The target is a DUF5611 domain-containing protein from Archaea. Its site is largely helical and mixes nonpolar side chains with charged ones, many of them basic.

Target sequence: MVEYDVKKGWLKNIEGDLLEKMMKEIFGNVSKKGGALVSSYGVLETITVKLVGKDKLDVVTANKDGAMSDADILDSKRTLNKFVERATGFDTKARMKRAQAKAKEGKL

Starting minibinder, 79 residues: SFKKPSTVEELKEEIRKLMLMDEEEGFLVLTKNLKEFLKFVNDNLSEKQKKEIYKKLSEAYKIKESIYEVLADILKILN

A model of the two together, with the target as the first chain:
Amino acid sequence: MVEYDVKKGWLKNIEGDLLEKMMKEIFGNVSKKGGALVSSYGVLETITVKLVGKDKLDVVTANKDGAMSDADILDSKRTLNKFVERATGFDTKARMKRAQAKAKEGKL
Amino acid sequence: SFKKPSTVEELKEEIRKLMLMDEEEGFLVLTKNLKEFLKFVNDNLSEKQKKEIYKKLSEAYKIKESIYEVLADILKILN
């Protein structure tokens, strides 16, 4: 489970039905399950997403069982990173920099 | 967690395990075990493979690339 920061002012891009629409566009499928949105893509059997408050996005992934090609793993992780960037406003580099800063401060 | 590899195939499996983790977790596990990773690379791989892997790892640690790109490139180098 990863809790991502949502960039200040970015909430307007994911509020209402926009997050669901984004997941359907990027992963090709989405469903509602409880208080969360669920997609599947590539080697990721489930990608469960929940907006927490106005500034955090919780993402839980589960991998499919069975054989996986290296290319499929990479494609799946690239696609997940594309989604998180669009949903949060932070690209992978910014998210890693923020995570490293939080680890130094003991806030992870 | 990272298991110390004895063979290239074991190294590949450990790399795949890192790629299947969330990116932040995979990066932290790789960082924690970087000495063991580099020891295997230094002791068991060709000079060409060694140089290419060090170059790719530096890209991840300079925050130039996603670790998924780096790890996938390392898998290609090991083939």
């Amino acid at each position: 489970m990863v809790e991502y920061d949502v960039k200040k002012g970015w909430l307007k891009n994911i509020e209402g039905d926009l997050l669901e629409k984004m997941m359907k566009e990027i992963f090709g499928n989405v469903s509602k399950k409880g208080g969360a949105l669920v997609s599947s893509y590539g080697v990721l059997e489930t990608i469960t997403v929940k907006l927490v408050g106005k500034d955090k996005l919780d993402v839980v992934t589960a991998n499919k069982d069975g054989a996986m090609s290296d290319a499929d793993i990479l494609d799946s992780k690239r696609t997940l990173n594309k989604f998180v960037e669009r949903a949060t406003g932070f690209d992978t580099k910014a998210r890693m920099k923020r995570a490293q800063a939080k680890a130094k401060e003991g806030k992870l | 967690s990272f298991k110390k590899p004895s063979t290239v195939e074991e190294l590949k499996e450990e790399i795949r395990k890192l790629m299947l983790m969330d990116e932040e977790e995979g990066f932290l596990v790789l960082t924690k075990n970087l000495k063991e990773f580099l020891k295997f690379v230094n002791d068991n791989l060709s000079e060409k493979q060694k140089k290419e892997i060090y170059k790719k790892l530096s890209e991840a640690y300079k925050i130039k690339e996603s670790i998924y790109e780096v790890l996938a490139d390392i898998l290609k180098i090991l083939n």

Each variant is compared with its parent, the best design up to that point. All structures and binding changes here are computed predictions, not experimental observations.

## Variant 1: K64L

K64L moves predicted binding downward. In a binder loop, K64 makes a backbone hydrogen bond to target K93. The leucine variant cannot be placed reliably, so its contacts offer no explanation. The starting design remains the parent.

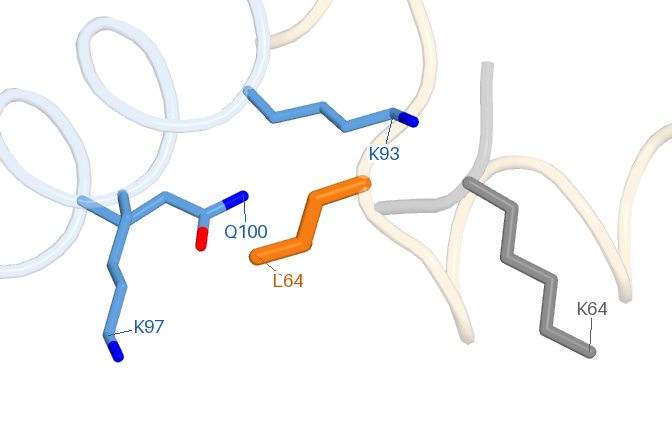
K64L laid onto the parent's pose, with the old side chain gray, the new one orange, and target K93, K97 and Q100 blue. Throughout, dashed lines are the polar contacts of just the one model drawn; the text follows the consensus of the predictions, so the two can differ.

## Variant 2: F27L

F27L is predicted to be strongly favorable for binding. Both side chains rest against target M96 from binder helix 2. The smaller, aliphatic leucine may fit the methionine better than a rigid ring does, although the unchanged partner leaves the size of the gain unexplained. F27L is carried forward.

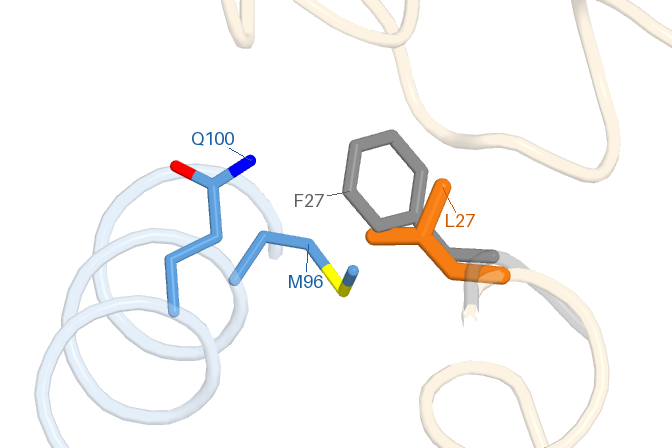
F27L with target M96 and Q100.

## Variant 3: K64E

The K64E variant is expected to bind much worse, and is set aside. In the new parent, K64 only grazes target K93, as does the glutamate. These contacts do not explain the loss, but an acid near a target lysine is evidently no guarantee of improvement.

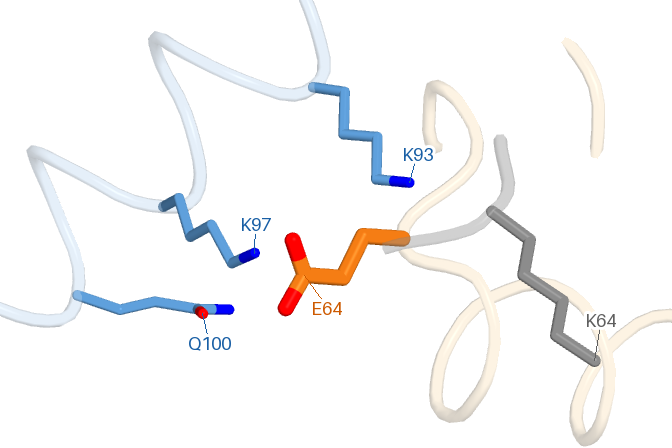
K64E with target K93, K97 and Q100.

## Variant 4: E23F

If E23F is introduced, predicted binding falls sharply. In the parent, E23 of helix 2 lies against target M96, whereas the variant has no dependable modelled position. A bulky, uncharged ring may be a poor match for surroundings that include target R95.

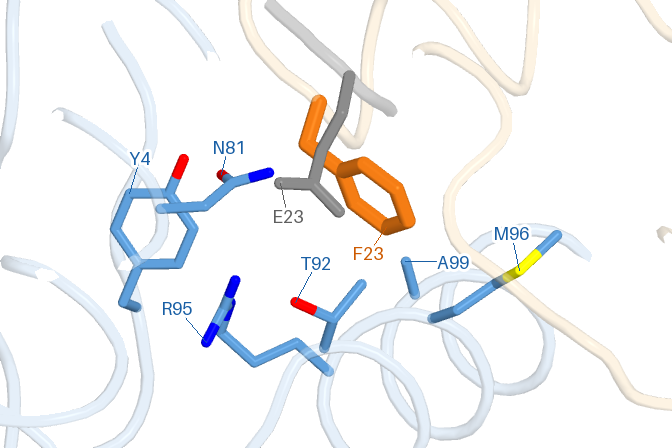
E23F with target Y4, N81, T92, R95, M96 and A99.

## Variant 5: E23D

For E23D, the direction of predicted binding is steeply downward. Aspartate keeps the charge of the glutamate that meets target M96 but is one methylene shorter, and its placement is uncertain. Charge alone appears insufficient, and reach may matter too.

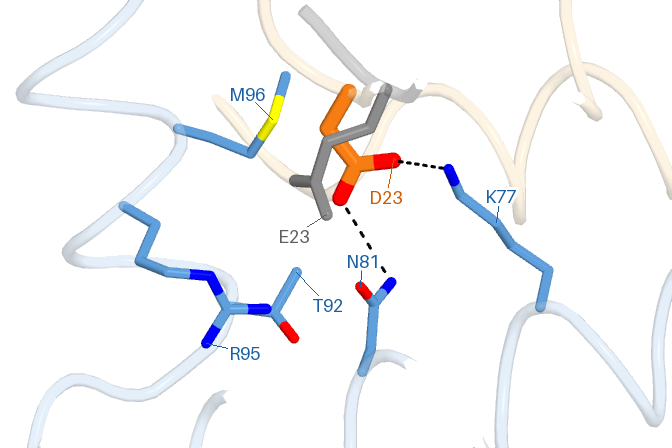
E23D with target K77, N81, T92, R95 and M96.

## Variant 6: E23A

E23A is computed to be highly unfavorable. Alanine removes most of the side chain that touches target M96, and again no reliable arrangement emerges. Taken together, the mutations at this position suggest a need for both the length and the charge of glutamate, which the parent keeps.

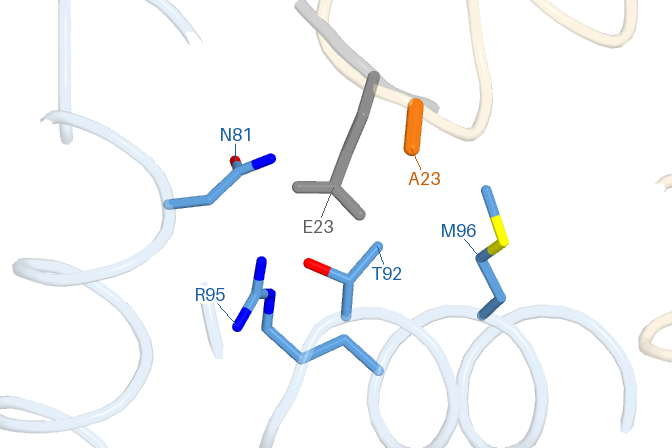
E23A with target N81, T92, R95 and M96.

## Variant 7: E69Q

The E69Q variant is predicted to bind far more weakly. On binder helix 4, E69 forms a salt bridge with target R78. Glutamine, similar in size but neutral, still hydrogen bonds to that arginine, which points to the charge as the important property.

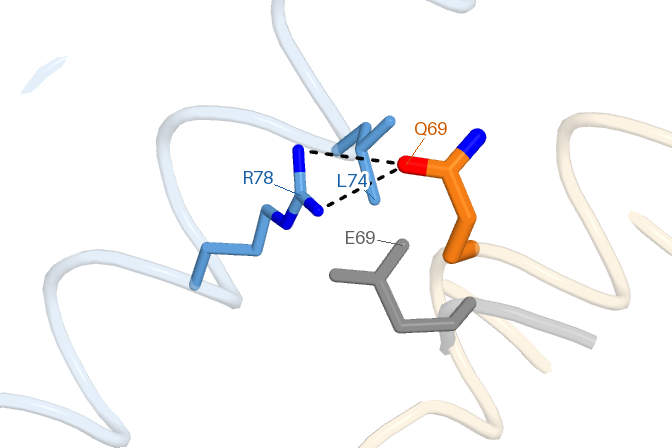
E69Q with target L74 and R78.

## Variant 8: M21T

When M21T is applied, modelled binding drops steeply. Binder loop residue M21 makes a backbone hydrogen bond to target K77, and the variant cannot be positioned with confidence. Threonine branches close to the backbone and might disturb the loop shape that presents this bond.

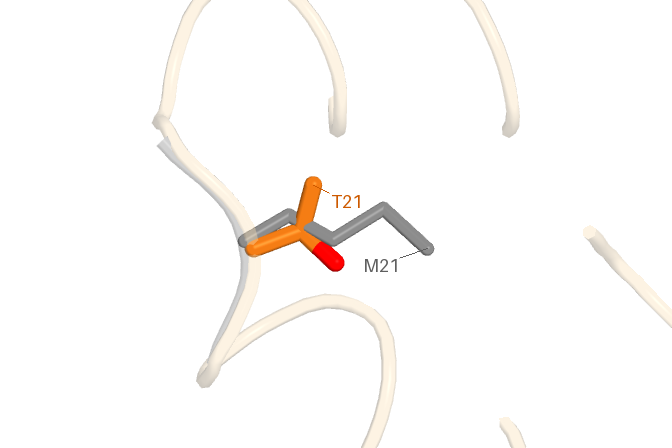
M21T, with no target residue near enough to draw.

## Variant 9: E69L

E69L sends predicted binding sharply downward. The salt bridge gives way to glancing contact with target L74 and R78. Elsewhere, binder L20 loses its packing with target N63 and M68 and its backbone hydrogen bond to K77. Binder D22, E23 and Y68 gain contacts with target Y4, T92 and L74, respectively, but these apparently do not compensate. As with glutamine, the missing charge is a likely cause.

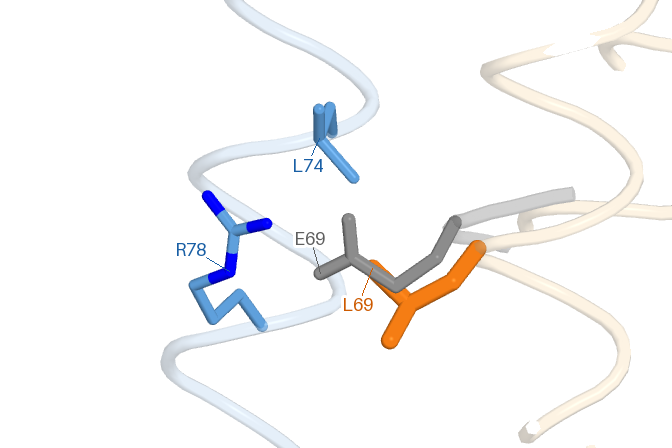
E69L with target L74 and R78.

## Variant 10: L20R

The predicted effect of L20R is very unfavorable. From helix 1, L20 nestles against target N63, M68 and I73 and makes backbone hydrogen bonds to N63 and K77. Arginine retains only the bond to K77, suggesting that a long, charged side chain does not suit this largely nonpolar patch. Added contacts from binder R16 to target D70, and from binder E24 to target K102, do not rescue the variant.

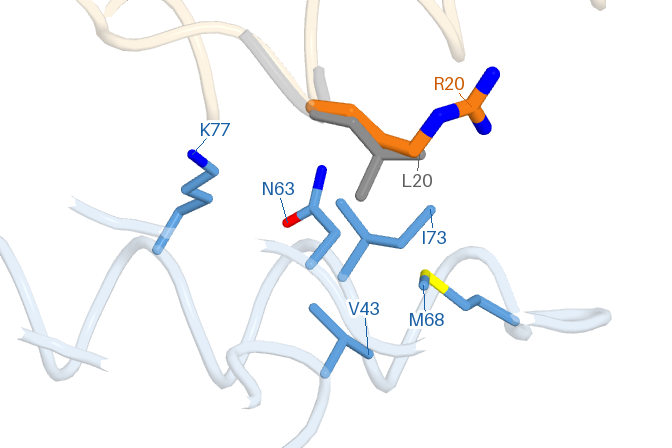
L20R with target V43, N63, M68, I73 and K77.

## Variant 11: A72I

The A72I variant is expected to bind much less well. A72, on helix 4, sits against target L74, and isoleucine touches D70 as well. The larger, branched side chain may crowd closely apposed helices, so an added contact need not be a useful one.

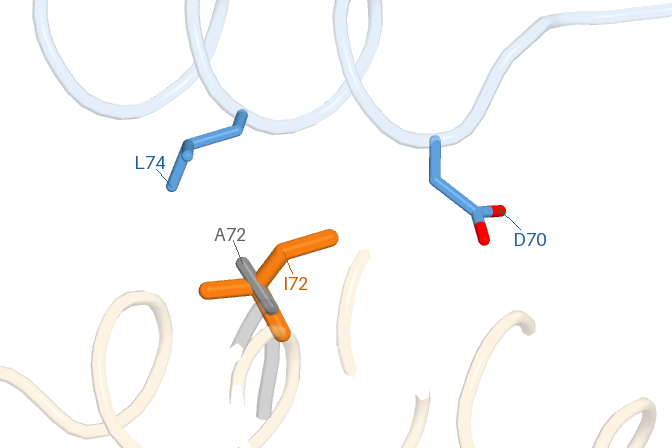
A72I with target D70 and L74.

## Variant 12: Y61T

If the binder receives Y61T, predicted binding goes down. Y61 of helix 3 just brushes target Q100, while threonine makes no lasting target contact. Binder I63 also loses its packing with target M96, so the tyrosine may help position the adjoining loop. The parent still carries only F27L.

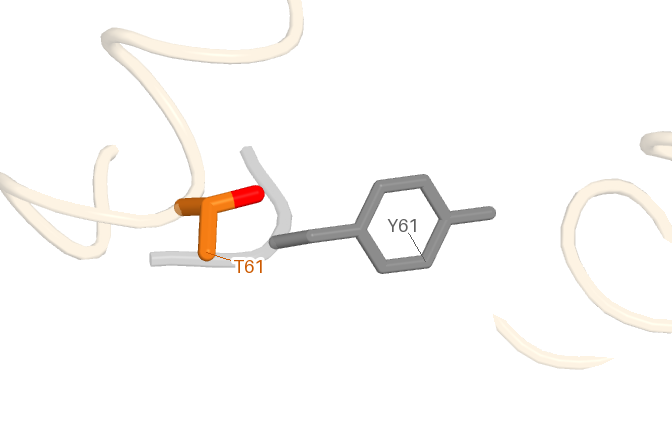
Y61T, with the parent laid onto the new pose and no target residue near enough to draw.

## Variant 13: I63G

I63G shifts predicted binding upward. Loop residue I63 presses against target K93, M96, K97 and Q100, whereas glycine only skims T92, K93 and M96. Elsewhere, binder R16 gains packing with target D70, binder D22 hydrogen bonds to the backbone of target M1, and binder E24 meets target V2. Removing bulk or freeing the backbone may let the rest of the binder settle more closely. I63G joins F27L in the parent.

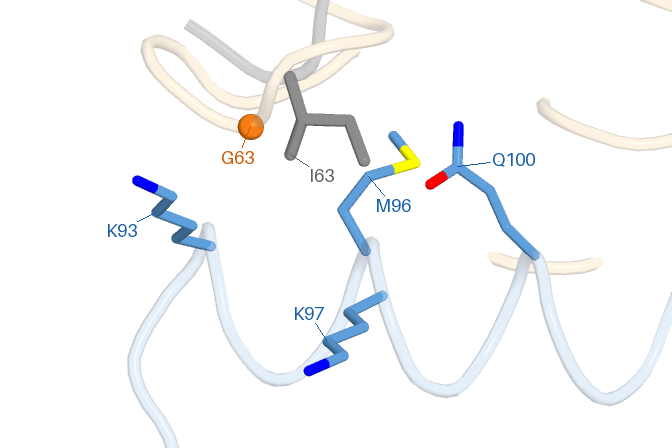
I63G with target K93, M96, K97 and Q100.

## Variant 14: L18I

L18I has essentially no predicted effect on binding. Neither side chain at this helix 1 position keeps contact with the target, which probably explains why an exchange of nonpolar isomers is tolerated. The mutation is not retained.

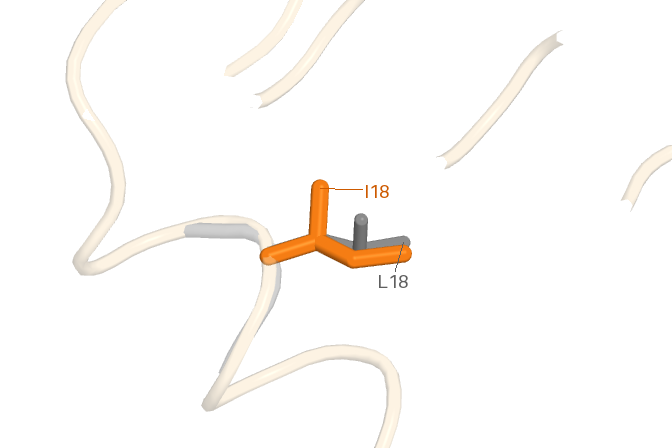
L18I, with no target residue near enough to draw.

## Variant 15: K62D

The K62D variant is predicted to bind about as well as the parent. On helix 3, lysine and aspartate alike make only marginal contact with target K93, so the charge reversal seems to gain little. Binder L27 loses its packing with target A99, without an evident net cost. The parent keeps K62.

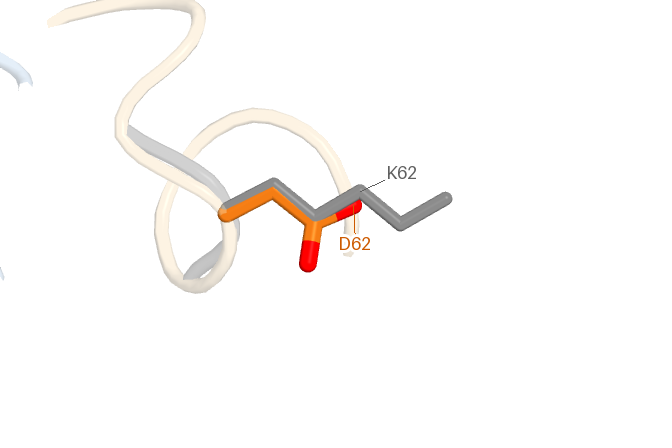
K62D, with no target residue near enough to draw.

## Variant 16: M21R

With M21R applied, computed binding falls a long way. The backbone hydrogen bond to target K77 survives, but binder D22 loses its bond to target M1, and binder E24 loses both its packing with target V2 and its salt bridge with K102. Since threonine also fares badly here, methionine may support the local shape in a way that neither polar replacement can.

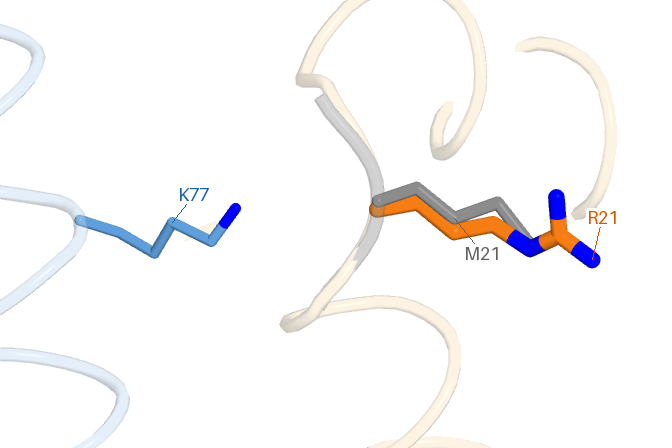
M21R with target K77.

## The final design

The best design overall is F27L+I63G, which is predicted to bind far better than the starting design and has a confidently modelled interface.

Final sequence: SFKKPSTVEELKEEIRKLMLMDEEEGLLVLTKNLKEFLKFVNDNLSEKQKKEIYKKLSEAYKGKESIYEVLADILKILN

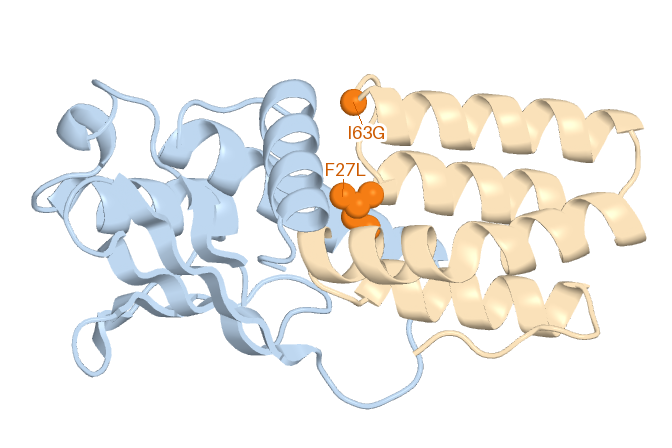
The whole final complex, with the target pale blue, the binder pale orange and the F27L+I63G positions as orange spheres.

## What the target wants from a binder

The predictions favor nonpolar packing bordered by well-placed charges. Binder M19 covers target I73 and L74, and L20 fits against target N63, M68 and I73, while backbone hydrogen bonds from binder positions 20 and 21 hold target K77. On helix 4, Y68 lies against target K77 and N81, the small A72 against L74, and L75 against D70. At binder position 27, facing target M96 and A99, leucine is preferred to phenylalanine.

Salt bridges link binder R16, E23, E24 and E69 to target D70, R95, K102 and R78, respectively, and E23 also hydrogen bonds to target Y4. Glutamate is favored over every alternative tried at positions 23 and 69. The roles of binder R16, M19, E24, Y68 and L75 rest on modelled contacts alone, since none is mutated.

The predictions also favor glycine over isoleucine at binder position 63, and the retention of M21, Y61 and K64 despite their limited side-chain contact with the target. They argue against shortening or neutralizing E23, removing the charge of E69, placing arginine at position 20 or 21, and adding bulk at position 72.